Side-chain changes in a minibinder against 3-hydroxyacyl-CoA dehydrogenase

The target is 3-hydroxyacyl-CoA dehydrogenase from Microbacterium: MWDDDDRRRPVAALPDPEALIRNLARGILEVRAGVREPAQLARFLAQEPYRALVQRATQAAQARRRSGSAPVRPAISILSVRWTAPAADAIEAAVVVRPGDRIRAITMRLEAIGSRWRATDIVVI

The starting design is an 80-residue minibinder: MDIEEIIERLERADPSELARALVEAARRYVKNGNGDPEERAEVLALVRMFYRQQIRNKRDDRRSRRIKSLLRQIAEYVER

Predicted structure:
Amino acid sequence: MWDDDDRRRPVAALPDPEALIRNLARGILEVRAGVREPAQLARFLAQEPYRALVQRATQAAQARRRSGSAPVRPAISILSVRWTAPAADAIEAAVVVRPGDRIRAITMRLEAIGSRWRATDIVVI
Amino acid sequence: MDIEEIIERLERADPSELARALVEAARRYVKNGNGDPEERAEVLALVRMFYRQQIRNKRDDRRSRRIKSLLRQIAEYVER
């Protein structure tokens, strides 16, 4: 029997957002490094962030070709994850990562679409 | 302006959990000598996250403008 409480859905009824945040952070960095296909992340991304990721990955691949470099799988450490739930159907997250020897940050907004989270905004700082 | 005053003004302007997180991160960065790259990245990420929430609220009132200004000042401080 369906739970028919349309008035709101608790965040806890959706998959653990921190696991998705961590997996997206790794996946995004791997796509940008040329060692993961963007399509592997497509089901977790809204159309606009997906298109932006593909565009950035293409630019990175072009830069590697100009410098004669091959894709290298980055050693990725996630140093911290912080997220808040500004609404029952929205998560905002900040991730500090080390892809290789440099520290960067990734921010994300996730929105509930059906029974799962999808990222609707992603910025790599 | 003194970074500690900017942080204190943000703390007073917004009692939210996100504001508290940013205040704590910024204070840690300052206490630890303004050089820790992990702490700098955390402050910048929290500033952007908070700024995005301010824009999404679609308010352009005095409080929102004050918070955005404080956020920019914190980002400028840690990017020096």

Every structure and every shift in binding described here is a computed prediction, and none has been measured.

Round 1 makes the change A45→V in the binder's third helix, and the calculation strongly disfavors it relative to the starting design, the first parent. A45 rests against A94 on a target strand, whereas with valine the model cannot place the binder reliably. Valine branches close to the backbone, so it probably needs more room than this spot offers.

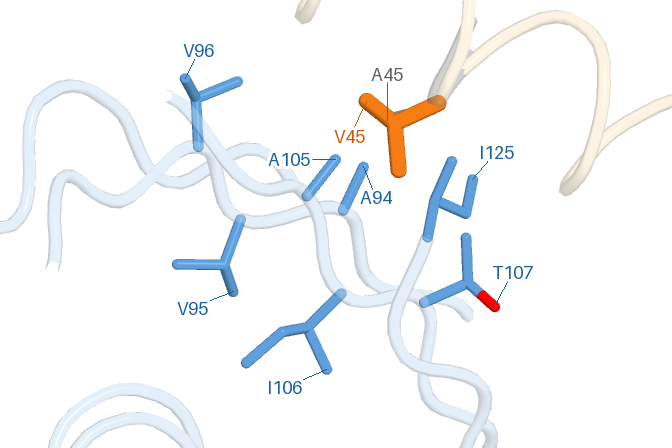
A45→V near target A94, A105 and T107, with the old side chain in gray, the new one in orange and target residues in blue. These views use one predicted model apiece and draw its polar contacts as dashes; the description keeps to bonds found in a majority of the models.

Round 2 combines A41→R/A45→I/R56→G and comes out far behind in the prediction. In the parent, these positions touch the target's V96, A94 and R109, respectively, but the variant has no dependable bound structure. Isoleucine may crowd position 45 as valine seems to, although the other changes could also contribute.

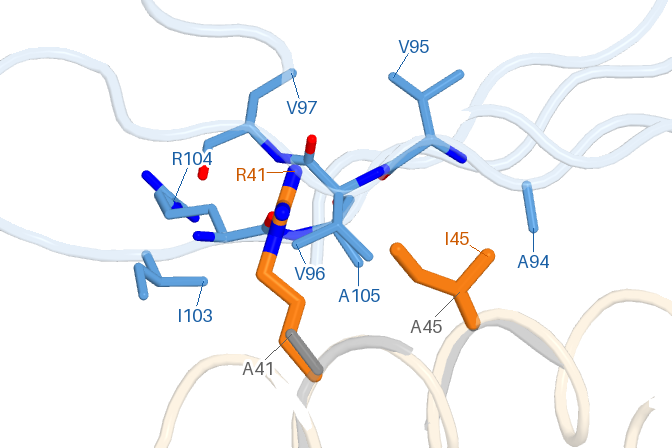
A45→I and A41→R near target A94, V96 and I103, with the variant laid onto the parent's pose.

In round 3, R56→Q leaves expected affinity about the same. Binder R56 lies against target R109, putting like charges close together, and glutamine keeps the contact without the charge. Removing the apparent repulsion brings no clear gain, so the parent stays.

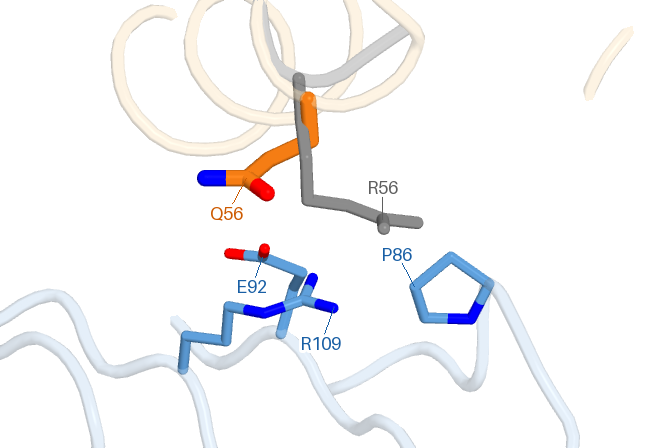
R56→Q beside target P86, E92 and R109.

Round 4 tries L46→K, which is much less likely to bind, by the model. L46 leans on the target's R82, and with lysine no convincing complex emerges. A plausible reason is that a hydrophobic neighbor of that arginine has become a positive charge that repels it.

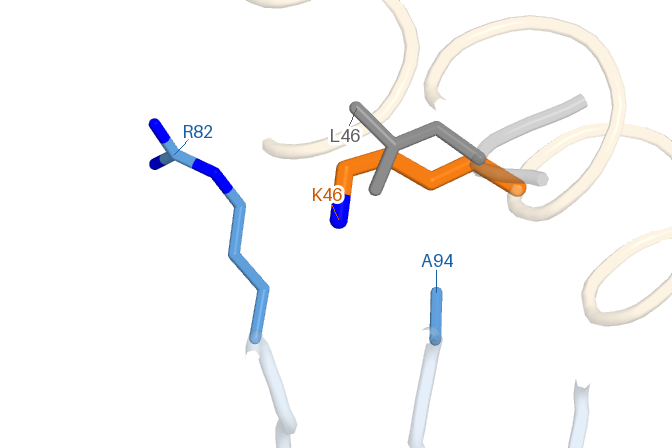
L46→K beside target R82 and A94.

With A45→W/R56→E, round 5 is expected to reduce affinity sharply. Glutamate could in principle attract target R109, but the binder's placement is too uncertain to show it. The likelier source of trouble is tryptophan, the largest side chain, where only a methyl group faced target A94.

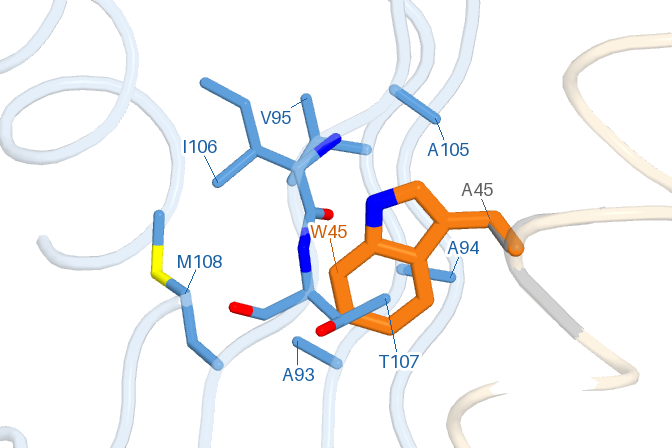
A45→W near target A94, A105 and T107, with the variant superimposed on the parent's pose.

Round 6 introduces E38→V, and the calculation favors it. Both side chains touch the target's L79, but valine offers that leucine a nonpolar partner and presumably avoids the cost of partly shielding a carboxylate from water. Elsewhere, binder E17 meets target T84, binder E24 forms a salt bridge to target R82, and binder E42 hydrogen-bonds to target S80, while binder Q53 lets go of target T84 and E92. This variant becomes the parent.

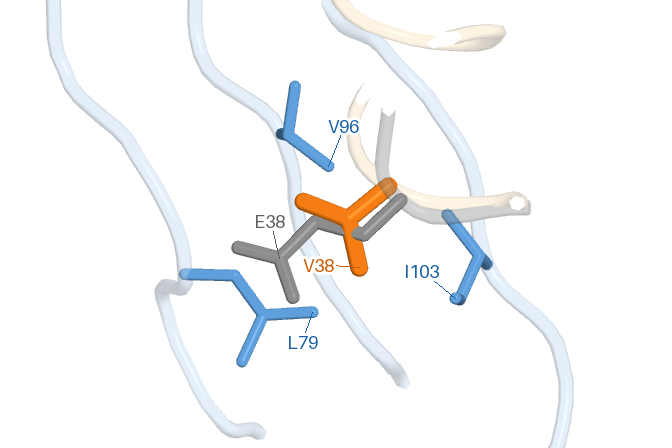
E38→V among target L79, V96 and I103.

Round 7, R28→W in the second helix, comes out behind in the prediction. R28 sits near the like-charged target R82, while tryptophan finds no lasting partner. The binder picks up contacts through I7 and Q53, but loses E17's contact with target T84 and E24's salt bridge to target R82. Those losses may outweigh any relief from repulsion.

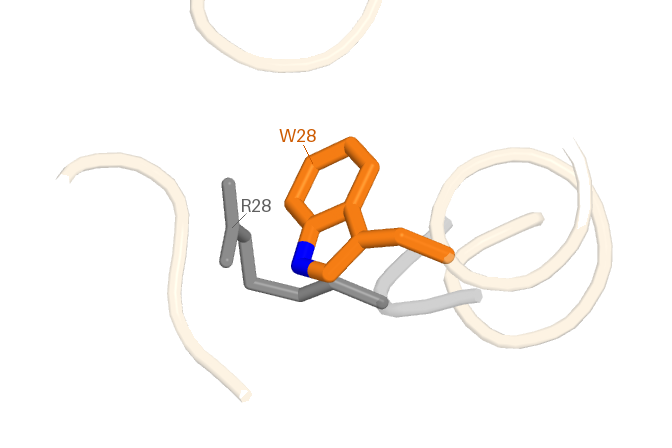
R28→W, with the parent binder laid onto the new pose and no target residue near enough to draw.

In round 8, E24→K/A41→L/A45→P is heavily disfavored by the calculation. There is no trustworthy complex to inspect, but each change has a possible cost. Lysine reverses a charge that paired with target R82, and leucine adds bulk against target V96. Proline tends to disrupt a helix, and here it replaces an alanine that grazes target A94, A105, T107 and I125.

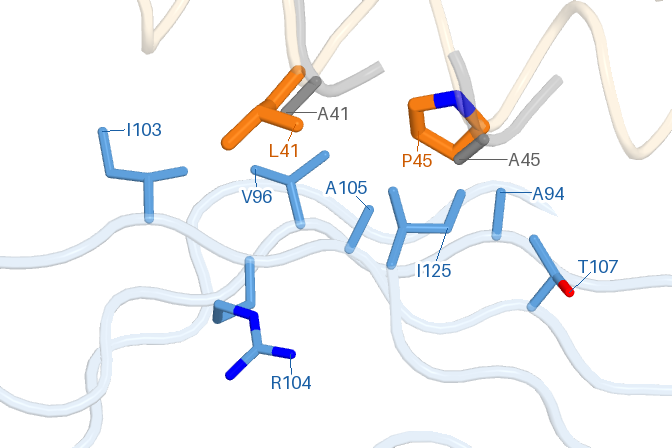
A41→L and A45→P facing target A94, V96, A105 and T107.

Round 9 pairs E5→R/Y29→F and comes out level in the prediction. Neither position holds a steady contact with the target before or after, and the parent is kept.

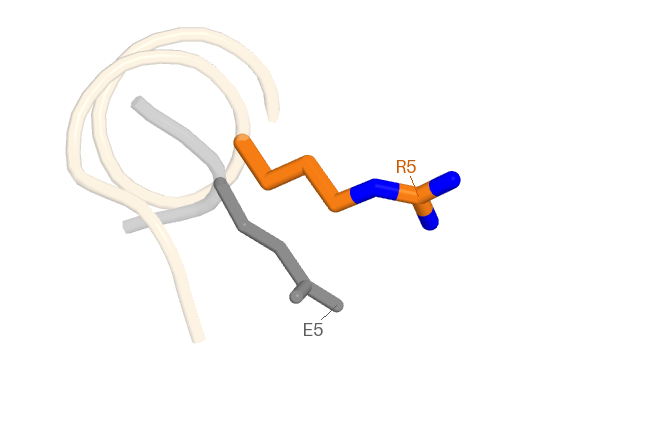
E5→R, with no target residue close enough to show.

Round 10 brings L18→M/M49→S, which is expected to enhance affinity. M49 lay across the target's E92, A93 and A94, and the smaller serine instead hydrogen-bonds to E92. Methionine at 18 reaches target T84 and E92, where leucine had no stable contact. Binder A45 and L46 also settle against target A94, and binder Q53 meets target P86. Shortening one side chain may make room for the other and let the helix sit closer, but neither is tested alone. Both pass into the new parent.

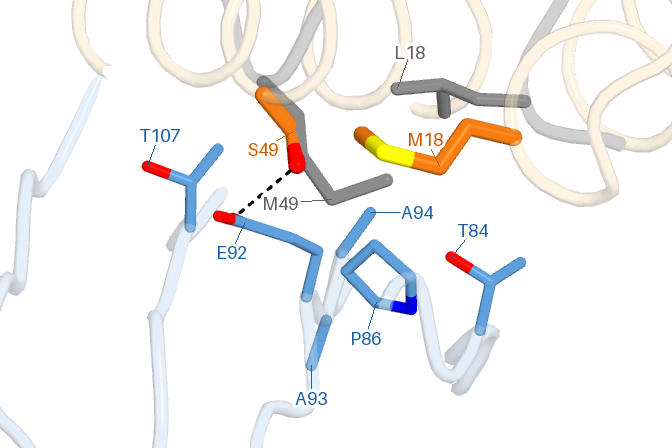
M49→S and L18→M near target T84, E92, A93 and A94.

Round 11, M18→H/A45→T/R48→F, falls far behind in the prediction. Histidine keeps the contact with target E92 but not T84. Phenylalanine touches only target I125, whereas R48 also covered T107 and V123. Threonine extends position 45's contacts from target A94 to A105 and T107, which may signal crowding, since it branches like valine. The blame cannot be divided among these changes.

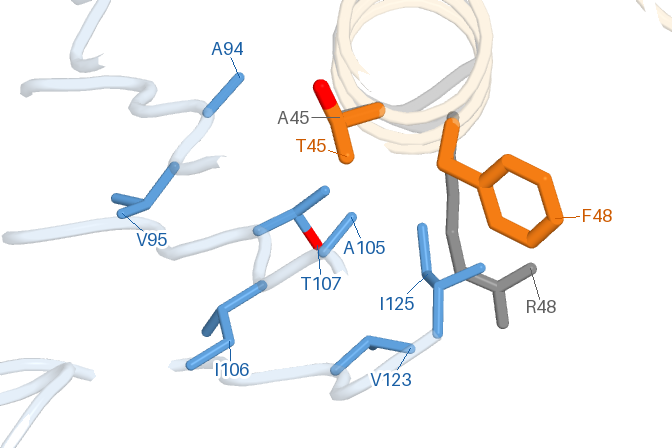
A45→T and R48→F against target A94, T107, V123 and I125.

Round 12 makes E5→R/A21→F/A45→G, and the variant is more likely to bind, by the model. Position 5 still has no steady target contact. A21 touched target R82 and made a backbone hydrogen bond to it; phenylalanine lacks that bond but spreads over both R82 and T84, and an aromatic face is a good partner for arginine. Glycine only skims target A94 and its neighbors, perhaps allowing a closer approach.

Elsewhere, binder R52 gains a salt bridge to target E92, and binder E42 reaches target V96. The binder gives up E24's salt bridge and the hydrogen bonds from S49 and Q53. No change can be credited alone, though round 9 suggests that R5 adds little. All three are carried forward as the parent.

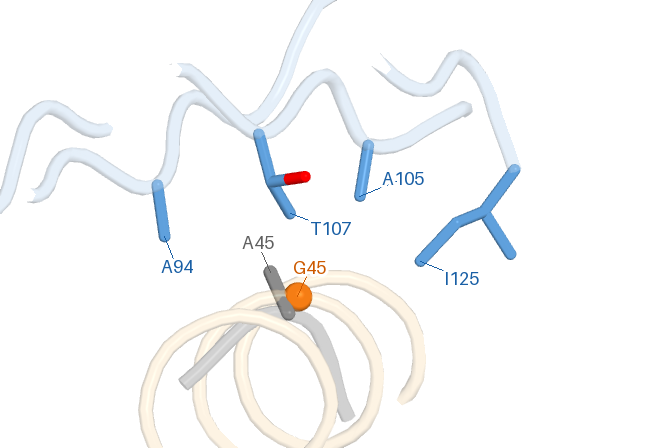
A45→G opposite target A94, A105, T107 and I125.

Round 13 repeats R28→W on this parent, and the calculation strongly disfavors it. Tryptophan again removes a like charge near target R82 without making a lasting contact. Farther away, binder R52 loses its hold on target R109 and the M108 backbone, and binder R56 loses a salt bridge to target E111. The contacts do not explain how the effect travels that far.

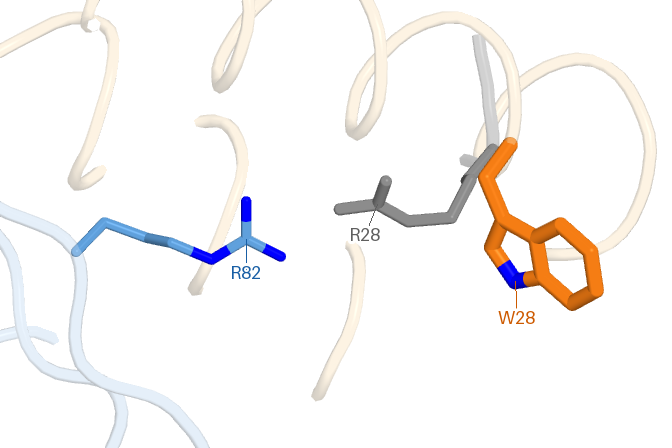
R28→W near target R82.

In round 14, E42→L is expected to reduce affinity. E42 hydrogen-bonds to target S80, forms a salt bridge with R82 and touches V96. Leucine lies against target R82, A94 and V96 but can make neither polar interaction, and other binder contacts shift in both directions. Extra nonpolar contact seems a poor trade for a carboxylate that has good partners, in contrast to position 38.

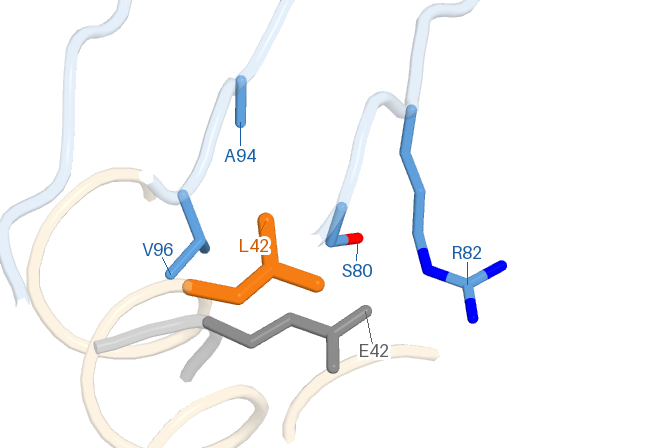
E42→L among target S80, R82, A94 and V96.

Round 15 combines M18→E/R48→N/R56→M and comes out behind the parent in the prediction. Glutamate hydrogen-bonds to target T84 but leaves E92, possibly repelled by it. Asparagine hydrogen-bonds to target T107 but no longer reaches V123. Methionine stays against target R109 without the salt bridge to E111. Binder R52 also loses its links to target E92 and T107, while gaining V123. The new hydrogen bonds apparently do not cover the losses.

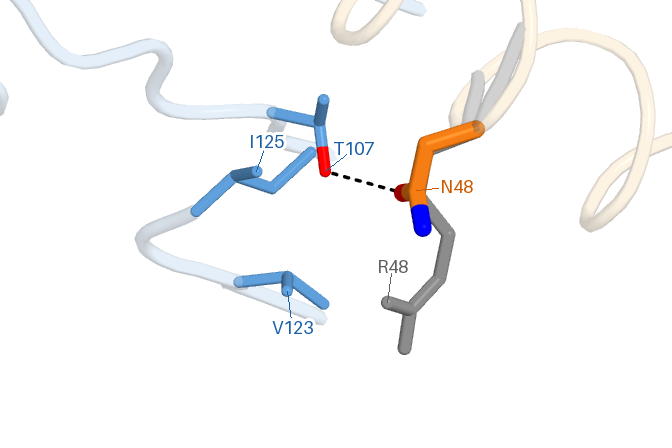
R48→N beside target T107, V123 and I125.

Round 16, P15→S/R80→Q, is neither favored nor disfavored by the calculation. Both are binder loop positions that make no sustained contact with the target in either form, and the parent stands.

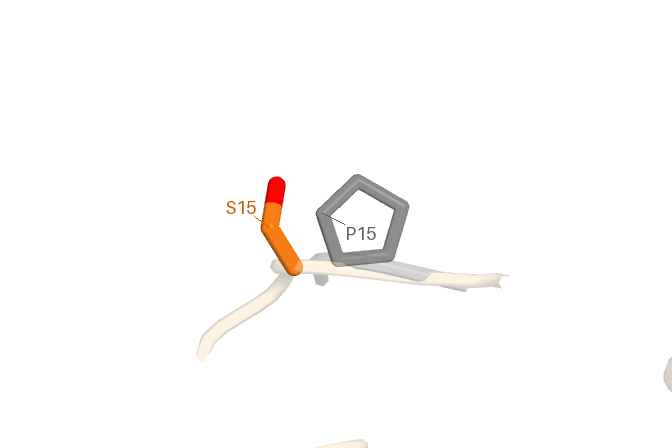
P15→S, with no target residue within drawing distance.

Round 17 tests R56→A, which is about as likely to bind as the parent, by the model. Alanine hardly reaches target R109 and cannot pair with E111. Binder R52 loses several polar contacts, while binder R48 gains a salt bridge to target D121 that may partly compensate. As in round 3, arginine at 56 looks dispensable, but the change is not kept.

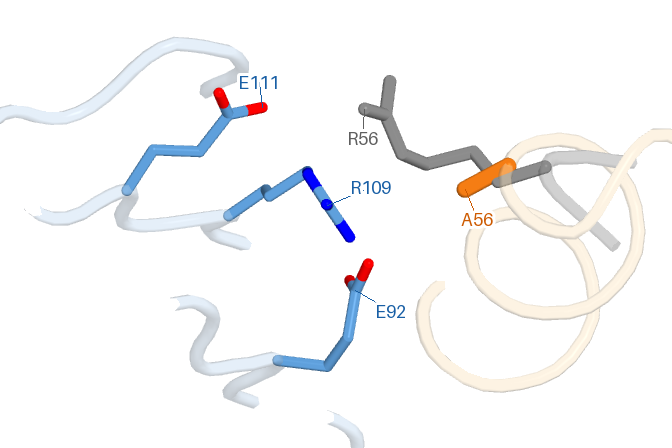
R56→A near target E92, R109 and E111.

With R48→V/E79→L, round 18 leaves expected affinity essentially unchanged. Valine keeps the contacts with target T107 and I125 but misses V123, and binder position 79 has no steady partner either way. This suggests that position 48 mainly supplies nonpolar contact and does not need its charge. The parent is retained.

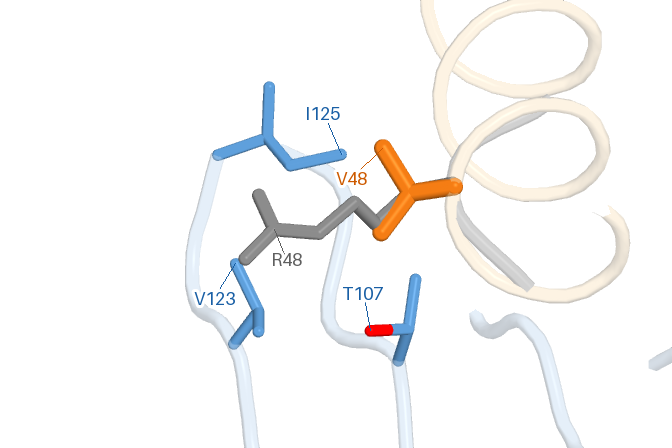
R48→V beside target T107, V123 and I125.

The best design overall is the parent from round 12, which comes out far ahead of the start in the prediction and has a confidently modelled interface. It carries E5→R/L18→M/A21→F/E38→V/A45→G/M49→S.

Its sequence is: MDIERIIERLERADPSEMARFLVEAARRYVKNGNGDPVERAEVLGLVRSFYRQQIRNKRDDRRSRRIKSLLRQIAEYVER

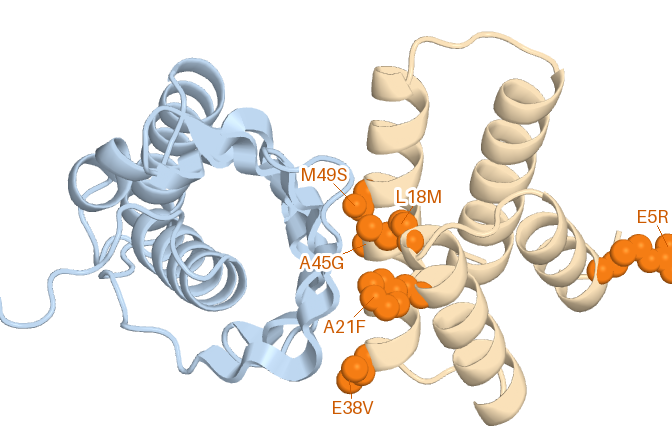
The whole final complex, with the target in pale blue, the binder in pale orange and side chains that differ from the start as orange spheres.

Against this target, the predictions favor a binder whose third helix lies close along the target's strands. Binder position 38 does better with nonpolar valine than with glutamate, and in the final design it meets target L79 and I103. Position 45, opposite target A94, is best kept to alanine or glycine: every variant with anything larger falls far behind, though only valine is tested alone. Alanine at 41 fits against target V96, but its larger replacements come only alongside changes at 45. Methionine at 18 with serine at 49, and phenylalanine at 21, are favored as parts of combinations, and they extend the second helix's contact with target T84 and E92.

Around target R82, the predictions favor glutamate at binder position 42, leucine at 46 and, despite its like charge, arginine at 28. Leucine at 42, lysine at 46 and tryptophan at 28 are the changes to avoid there. Binder R52 forms salt bridges with target E92 and D121 and hydrogen bonds with T107 and the M108 backbone, so a long, positive side chain appears well suited, although it is never varied. There is more freedom at binder position 48, which accepts valine, and at 56, which accepts glutamine or alanine, while changes confined to positions without target contacts leave predicted binding about where it was.